The starting design was a 90-residue minibinder that laid its third strand along a strand of the target, a bacterial DUF1874 domain-containing protein. All structures and binding effects here are computational predictions, with no experimental measurements behind them.

Target sequence: MFKAILSTTVLPIDGTYCVRTLTGTEREDALRSLAGVPHYVGHPDTKKIVEALGAVPAPSKLFSGLAIGERALCFPIKQGLSSRGQEGFSSPHQAVEEIEKLDVRVITRLE

Starting binder: GREERERLTVDLEVRYRDRRDGRRFEADARITYDIRRRGNVEIIRQRIDMESEGDFSPRDTRRVLERFIGQITEDELRRNPRRRIDIDNR

Predicted structure:
Amino acid sequence: MFKAILSTTVLPIDGTYCVRTLTGTEREDALRSLAGVPHYVGHPDTKKIVEALGAVPAPSKLFSGLAIGERALCFPIKQGLSSRGQEGFSSPHQAVEEIEKLDVRVITRLE
Amino acid sequence: GREERERLTVDLEVRYRDRRDGRRFEADARITYDIRRRGNVEIIRQRIDMESEGDFSPRDTRRVLERFIGQITEDELRRNPRRRIDIDNR
């Protein structure tokens, strides 16, 4: 389903991308589809959230990009998460409770 | 719905040193985003133009650059679109 989970829309391959912000049922379905999906997330809070939802650290540190038609899930780092002075989450349940605040976007490569 | 259009240009001057082996690079990068928005959908045309010098291939230099950019929020890029970045990797 998703090739990867990212924390940015800057991609290694120049191109044209469709970025959709997910809401409602589509957002919840995407969040339930993370099991086993490799992630390239560096920010500690976002990393804890996606791993609590079943994503795994990618085997390579470098994302190789999207082929045309491929999709990635993106959780952009919001100022609210990183600027709250919180030291992170103490449990997977706490991480899931914070996910309602995440902006969930799907990136599709068009060209 | 109304379509909004925007161009964002980000200029990065990057100096990188890996303290583990002493390898370094310097790079100048320009990232251009041509953005069209309608509702919850954005169409983004992304271009990265980079010139670099040092102990890394252009491909590896670009990969390091992209990892750093991936840790910057869109709001920060909009607020400070011209940045000098010094990276010491340990």

Binder N40, E42, I44 and Q46 paired backbone to backbone with target T21, V19, Y17 and G15, respectively. Alongside them, the binder's second strand and first helix leaned on the target loop around V10 and P12. Each step was compared with the parent, meaning the best design up to that point.

## Step 1: positions 41 and 45

With V to W at position 41 and R to L at position 45, predicted binding was much weaker. Both sat on the pairing strand, where V41 had rested against target R20 and R45 had grazed target G15 and T16. The variant could not be placed reliably, leaving no new contacts to interpret, and it was dropped.

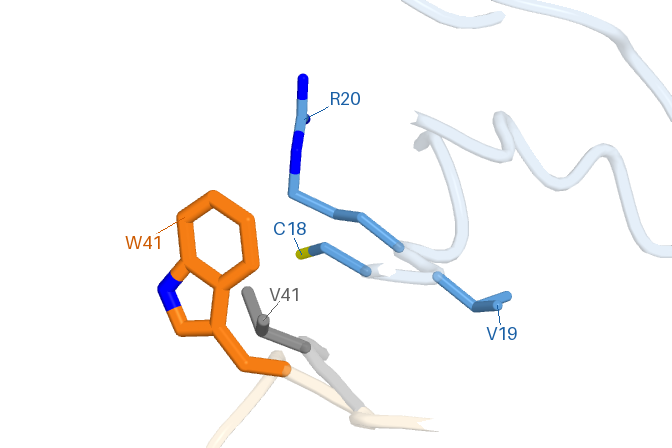
V to W at position 41 near target C18, V19 and R20, with the old side chain gray, the new one orange and target residues blue. In every panel, a dashed line is a polar contact in that particular model; the discussion ignores those that don't recur across predictions.

## Step 2: position 70

G to N at position 70 left predicted binding about the same. This first-helix position traded a backbone hydrogen bond with target S7 for light contact with S7 and T8. Glycine stayed.

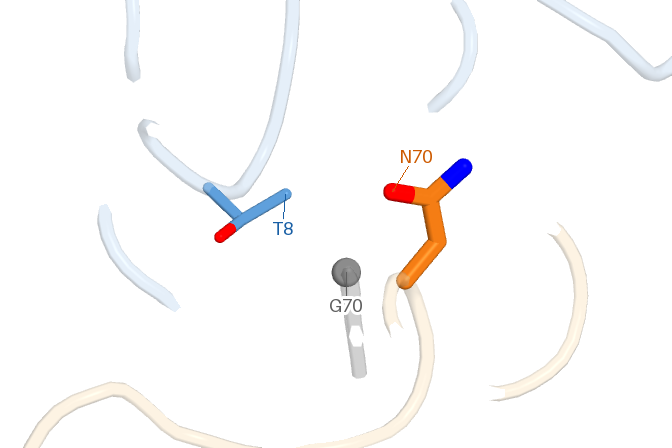
G to N at position 70 beside target T8.

## Step 3: positions 40 and 62

Combining N to H at position 40 with R to T at position 62 had a strongly negative predicted effect. Binder N40, in a loop, had hydrogen-bonded to target T21, while first-helix R62 had formed a salt bridge with target D14. Threonine cannot supply that charge, but either mutation could have been responsible. No dependable binding arrangement emerged, and neither was kept.

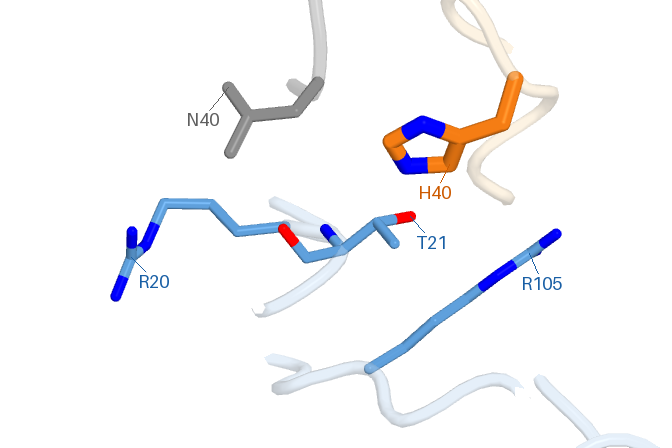
N to H at position 40, overlaid on the parent's pose near target R20, T21 and R105.

## Step 4: positions 33 and 66

Y to R at position 33 and E to A at position 66 made predicted binding stronger. On the second strand, R33 kept tyrosine's contact with target V10 and added hydrogen bonds to target T9, including its backbone, a job suited to arginine's long reach and donor groups. First-helix A66 still touched target P12, as glutamate had. The two shared the credit and entered the parent together.

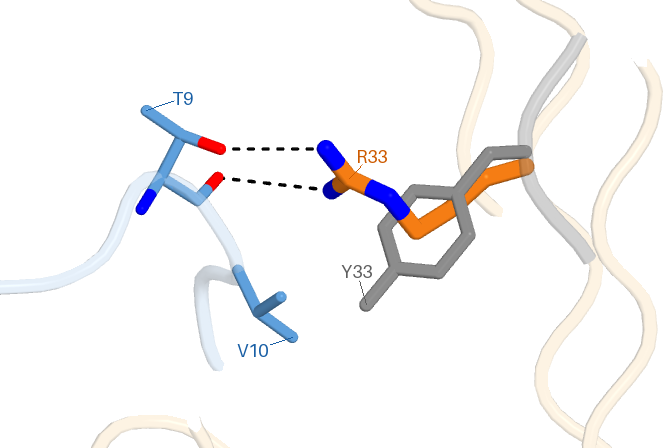
Y to R at position 33 beside target T9 and V10.

## Step 5: positions 41 and 62

After V to E at position 41 and R to Y at position 62, predicted binding was weaker. E41 lay against target C18 and R20, but uncharged Y62 gave up the salt bridge to target D14. Binder R33 also lost its hydrogen bonds to target T9, so the cost may have been partly indirect. The parent stood.

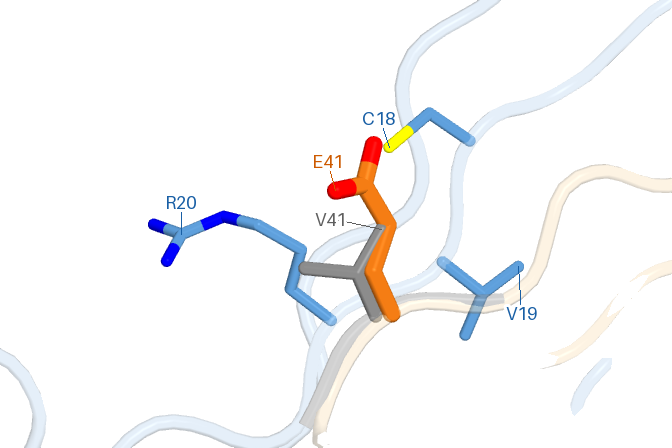
V to E at position 41 near target C18, V19 and R20.

## Step 6: position 42

E to M at position 42 was roughly neutral for predicted binding. Methionine preserved the backbone pairing with target V19 and added nonpolar contact with it, to no evident benefit. It was not adopted.

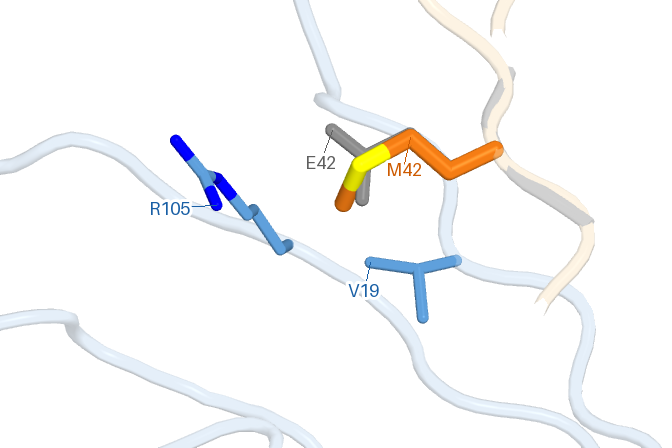
E to M at position 42 with target V19 and R105.

## Step 7: position 45

On its own, R to L at position 45 made predicted binding much weaker. Arginine had lain against target T16, whereas the leucine variant had no trustworthy placement and was discarded. A long, polar side chain may suit this spot, and this mutation alone might account for step 1.

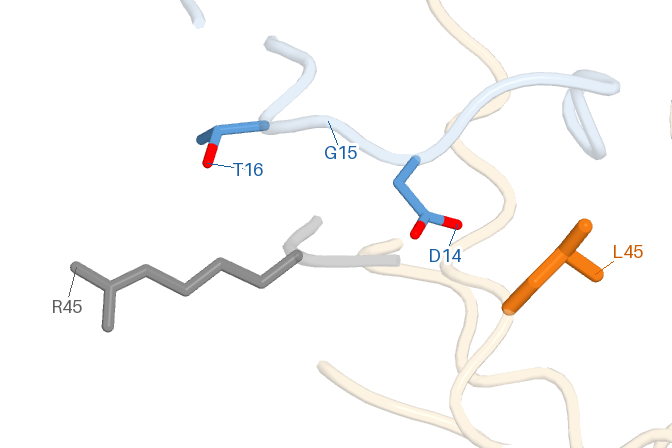
R to L at position 45, overlaid on the parent's pose near target D14, G15 and T16.

## Step 8: position 77

For L to M at position 77, the predicted effect was positive. Leucine in the second helix had packed against target V10, while the more flexible methionine only brushed it, so the contacts did not explain the gain. M77 was carried forward.

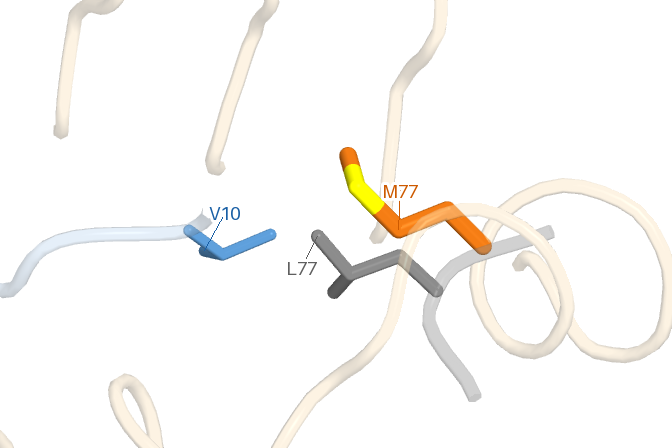
L to M at position 77 beside target V10.

## Step 9: positions 42 and 62

E to K at position 42 plus R to Q at position 62 weakened predicted binding. K42 retained the pairing with target V19. Q62 made no lasting contact, although R62 by now only skimmed target D14. The loss of binder R33's hydrogen bonds to target T9 may have mattered more. Both mutations were dropped.

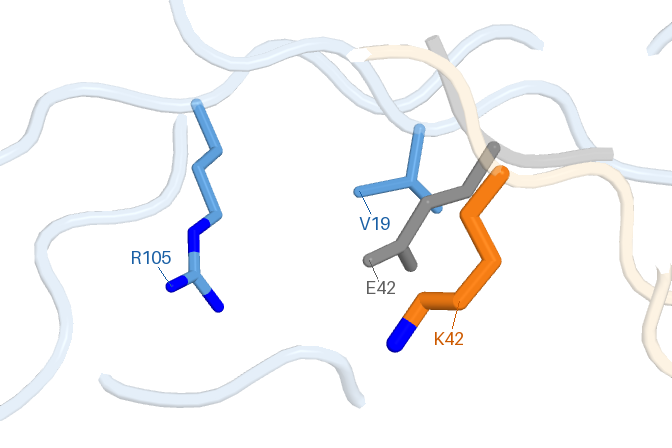
E to K at position 42 with target V19 and R105.

## Step 10: position 46

Q to W at position 46 had a negative predicted effect. Tryptophan kept the hydrogen bonds to the backbone of target L11 and G15 and pressed against target V10 and Y17. However, binder R33 lost its hold on target V10 and the T9 backbone, and binder I44 left target V19, suggesting that the bulky ring disturbed its neighbors. Glutamine stayed.

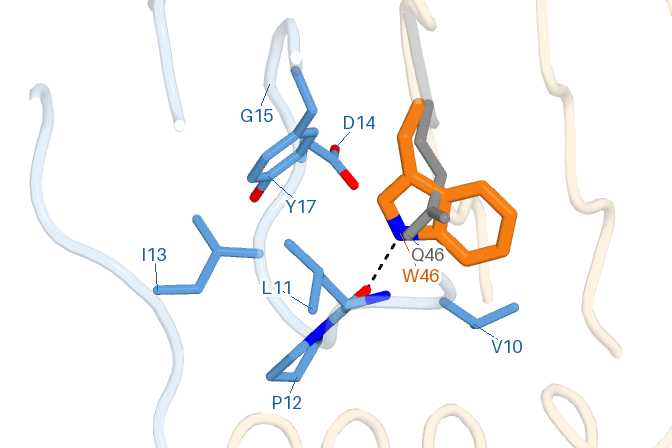
Q to W at position 46 among target V10 through G15 and Y17.

## Step 11: positions 33 and 81

With R to Y at position 33 and P to A at position 81, predicted binding was essentially unchanged. The restored tyrosine now hydrogen-bonded to target T9 and the V10 backbone, while loop position 81 made no steady contact either way. Arginine therefore seemed replaceable by another hydrogen-bonding residue, though the parent was retained.

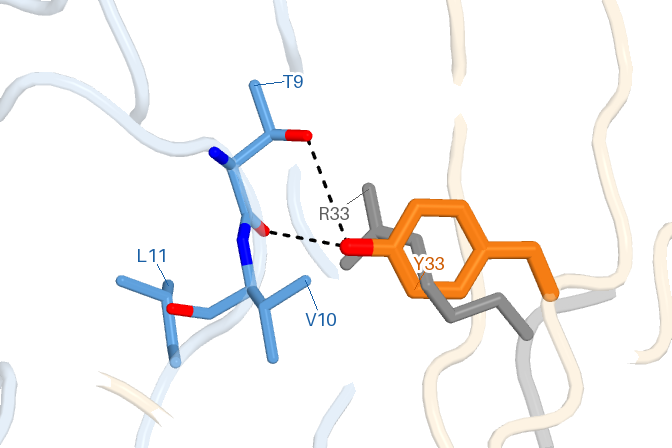
R to Y at position 33 near target T9, V10 and L11.

## Step 12: position 44

I to V at position 44 made no clear difference to predicted binding. The shorter side chain lost contact with target V19, but the backbone bond to target Y17 survived and was perhaps the more important interaction. Isoleucine remained.

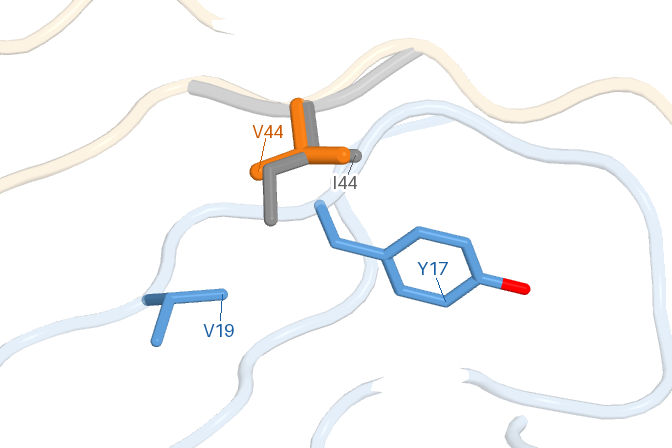
I to V at position 44 with target Y17 and V19.

## Step 13: positions 9 and 10

In the binder's first strand, T to V at position 9 and V to S at position 10 gave stronger predicted binding. Neither position steadily touched the target before or after. Elsewhere, binder I48 gained contact with target I13, and binder R67 approached the like-charged target K61. The benefit was presumably indirect, and the pair joined the parent.

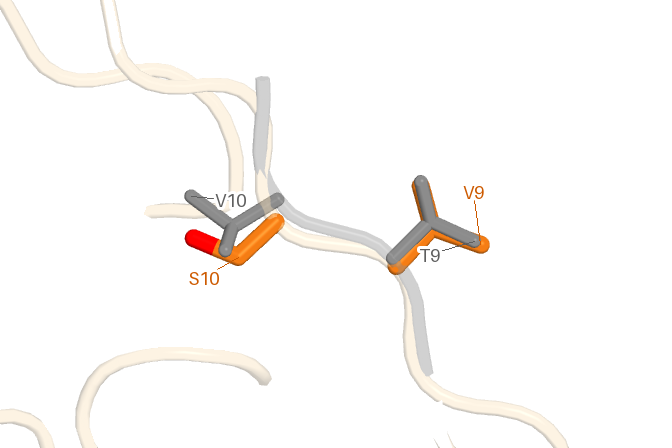
T to V at position 9 and V to S at position 10, with no target residue close enough to show.

## Step 14: positions 89 and 90

N to D at position 89 and R to Q at position 90 produced weaker predicted binding. These terminal residues had no stable target contact in either form, yet binder Q46 and I48 both lost contacts with target I13. Making the tail more negative may have acted at a distance. The pair was rejected.

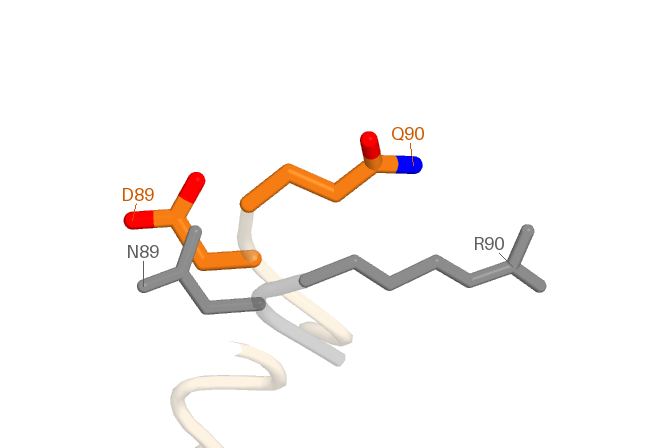
N to D at position 89 and R to Q at position 90, with no target residue near enough to draw.

## Step 15: positions 8 and 50

L to I at position 8 with M to F at position 50 had a neutral predicted effect. Neither strand position engaged the target before or after. Binder M77 settled against target V10, but the parent was not replaced.

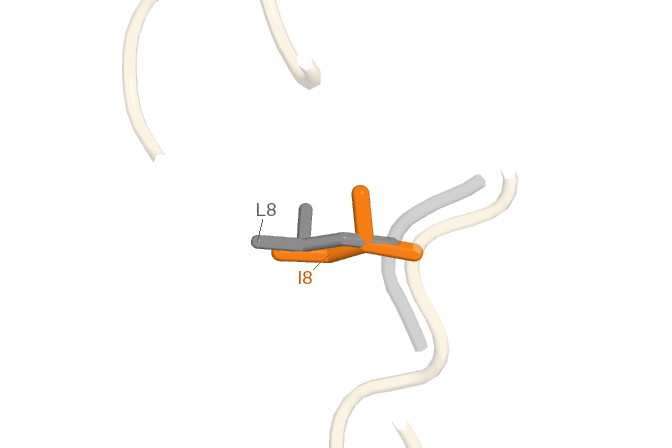
L to I at position 8, with no target residue in drawing range.

## Step 16: positions 45 and 79

When R to L at position 45 came with R to T at position 79, predicted binding was weaker. L45 only grazed target G15 and T16, and second-helix T79 lost arginine's hydrogen bond to target Q79. The binder shifted, and its R33 let go of target T9 and V10. This fitted the earlier trouble with L45, and neither mutation was kept.

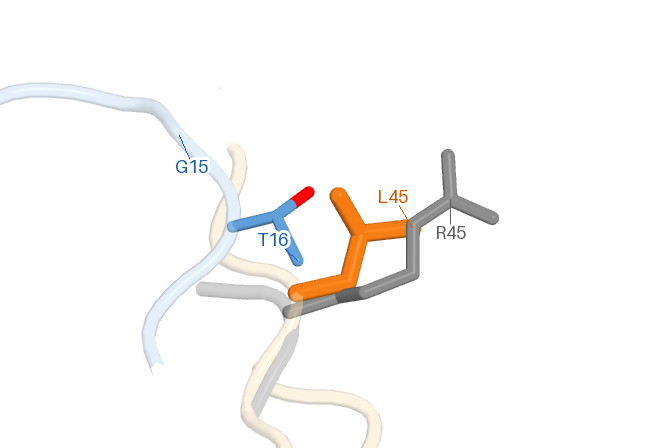
R to L at position 45 near target G15 and T16.

## Step 17: positions 40 and 41

For N to E at position 40 and V to D at position 41, the predicted effect was negative. D41 formed a salt bridge with target R20, but E40 kept only the backbone pairing with target T21, losing asparagine's additional hydrogen bond. Aspartate is also a poor strand former, which may have offset the charge match. The parent stood.

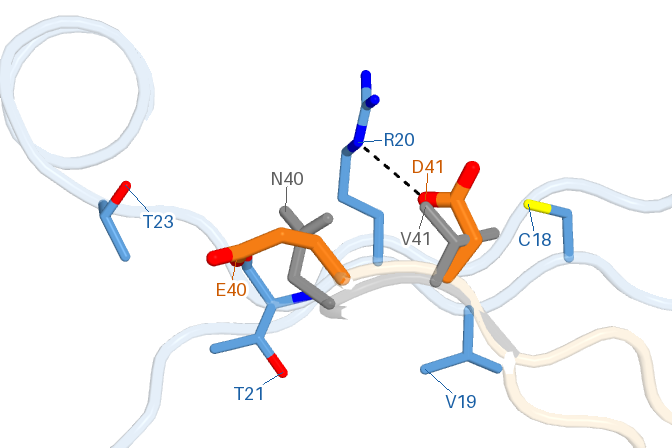
N to E at position 40 and V to D at position 41 near target C18 through T21 and T23.

## Step 18: positions 31 and 74

I to T at position 31 alongside E to K at position 74 left predicted binding weaker. Second-helix E74 had lightly touched target T9, V10 and R105; K74 made no steady contact, and binder R33 lost its grip on the target loop. Repulsion from target R105 was plausible, as was an effect on the fold from position 31, which lay outside the interface on the second strand. Both mutations were discarded.

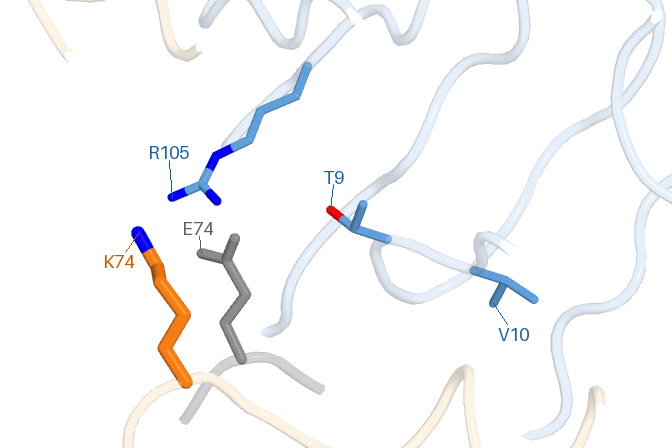
E to K at position 74 near target T9, V10 and R105.

## The resulting design

The best design came from step 13, with much stronger predicted binding than the start and a confidently modelled interface. It carried V9, S10, R33, A66 and M77.

Final binder: GREERERLVSDLEVRYRDRRDGRRFEADARITRDIRRRGNVEIIRQRIDMESEGDFSPRDTRRVLARFIGQITEDEMRRNPRRRIDIDNR

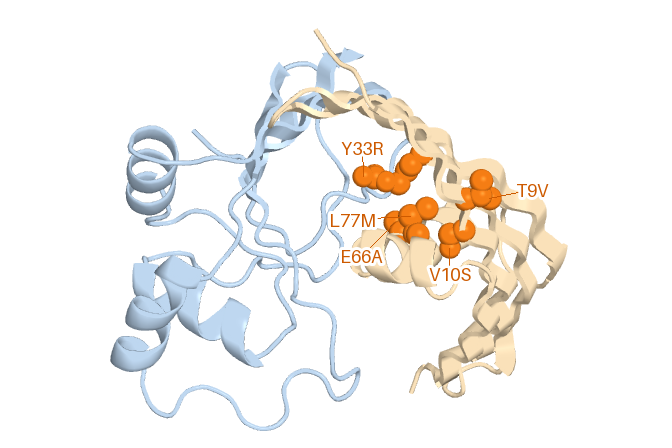
The final complex, with the target pale blue, the binder pale orange and side chains that differ from the start as orange spheres.

The predictions favored a binder strand paired with target G15 to T21 through positions 40, 42, 44 and 46. Methionine at 42 and valine at 44 were tolerated, while 46 did better with glutamine than bulky tryptophan. N40 supplied an extra hydrogen bond, and nonpolar V41, I43 and I48 covered target R20, C18 and the P12/I13 pair, respectively. Arginine at 45, against target T16, was strongly preferred to leucine.

Beside the strand, the predictions favored a long hydrogen-bonding side chain at 33, arginine or tyrosine, reaching target T9. Small A66 sufficed against target P12, R79 reached target Q79, and methionine was preferred to leucine at 77.

They argued against leucine at 45, tryptophan at 46 and changes that loosened position 33 from the target loop. Acidic residues at 40 and 41, lysine at 74 and replacements of R62 also looked risky, although each was tried only alongside another mutation.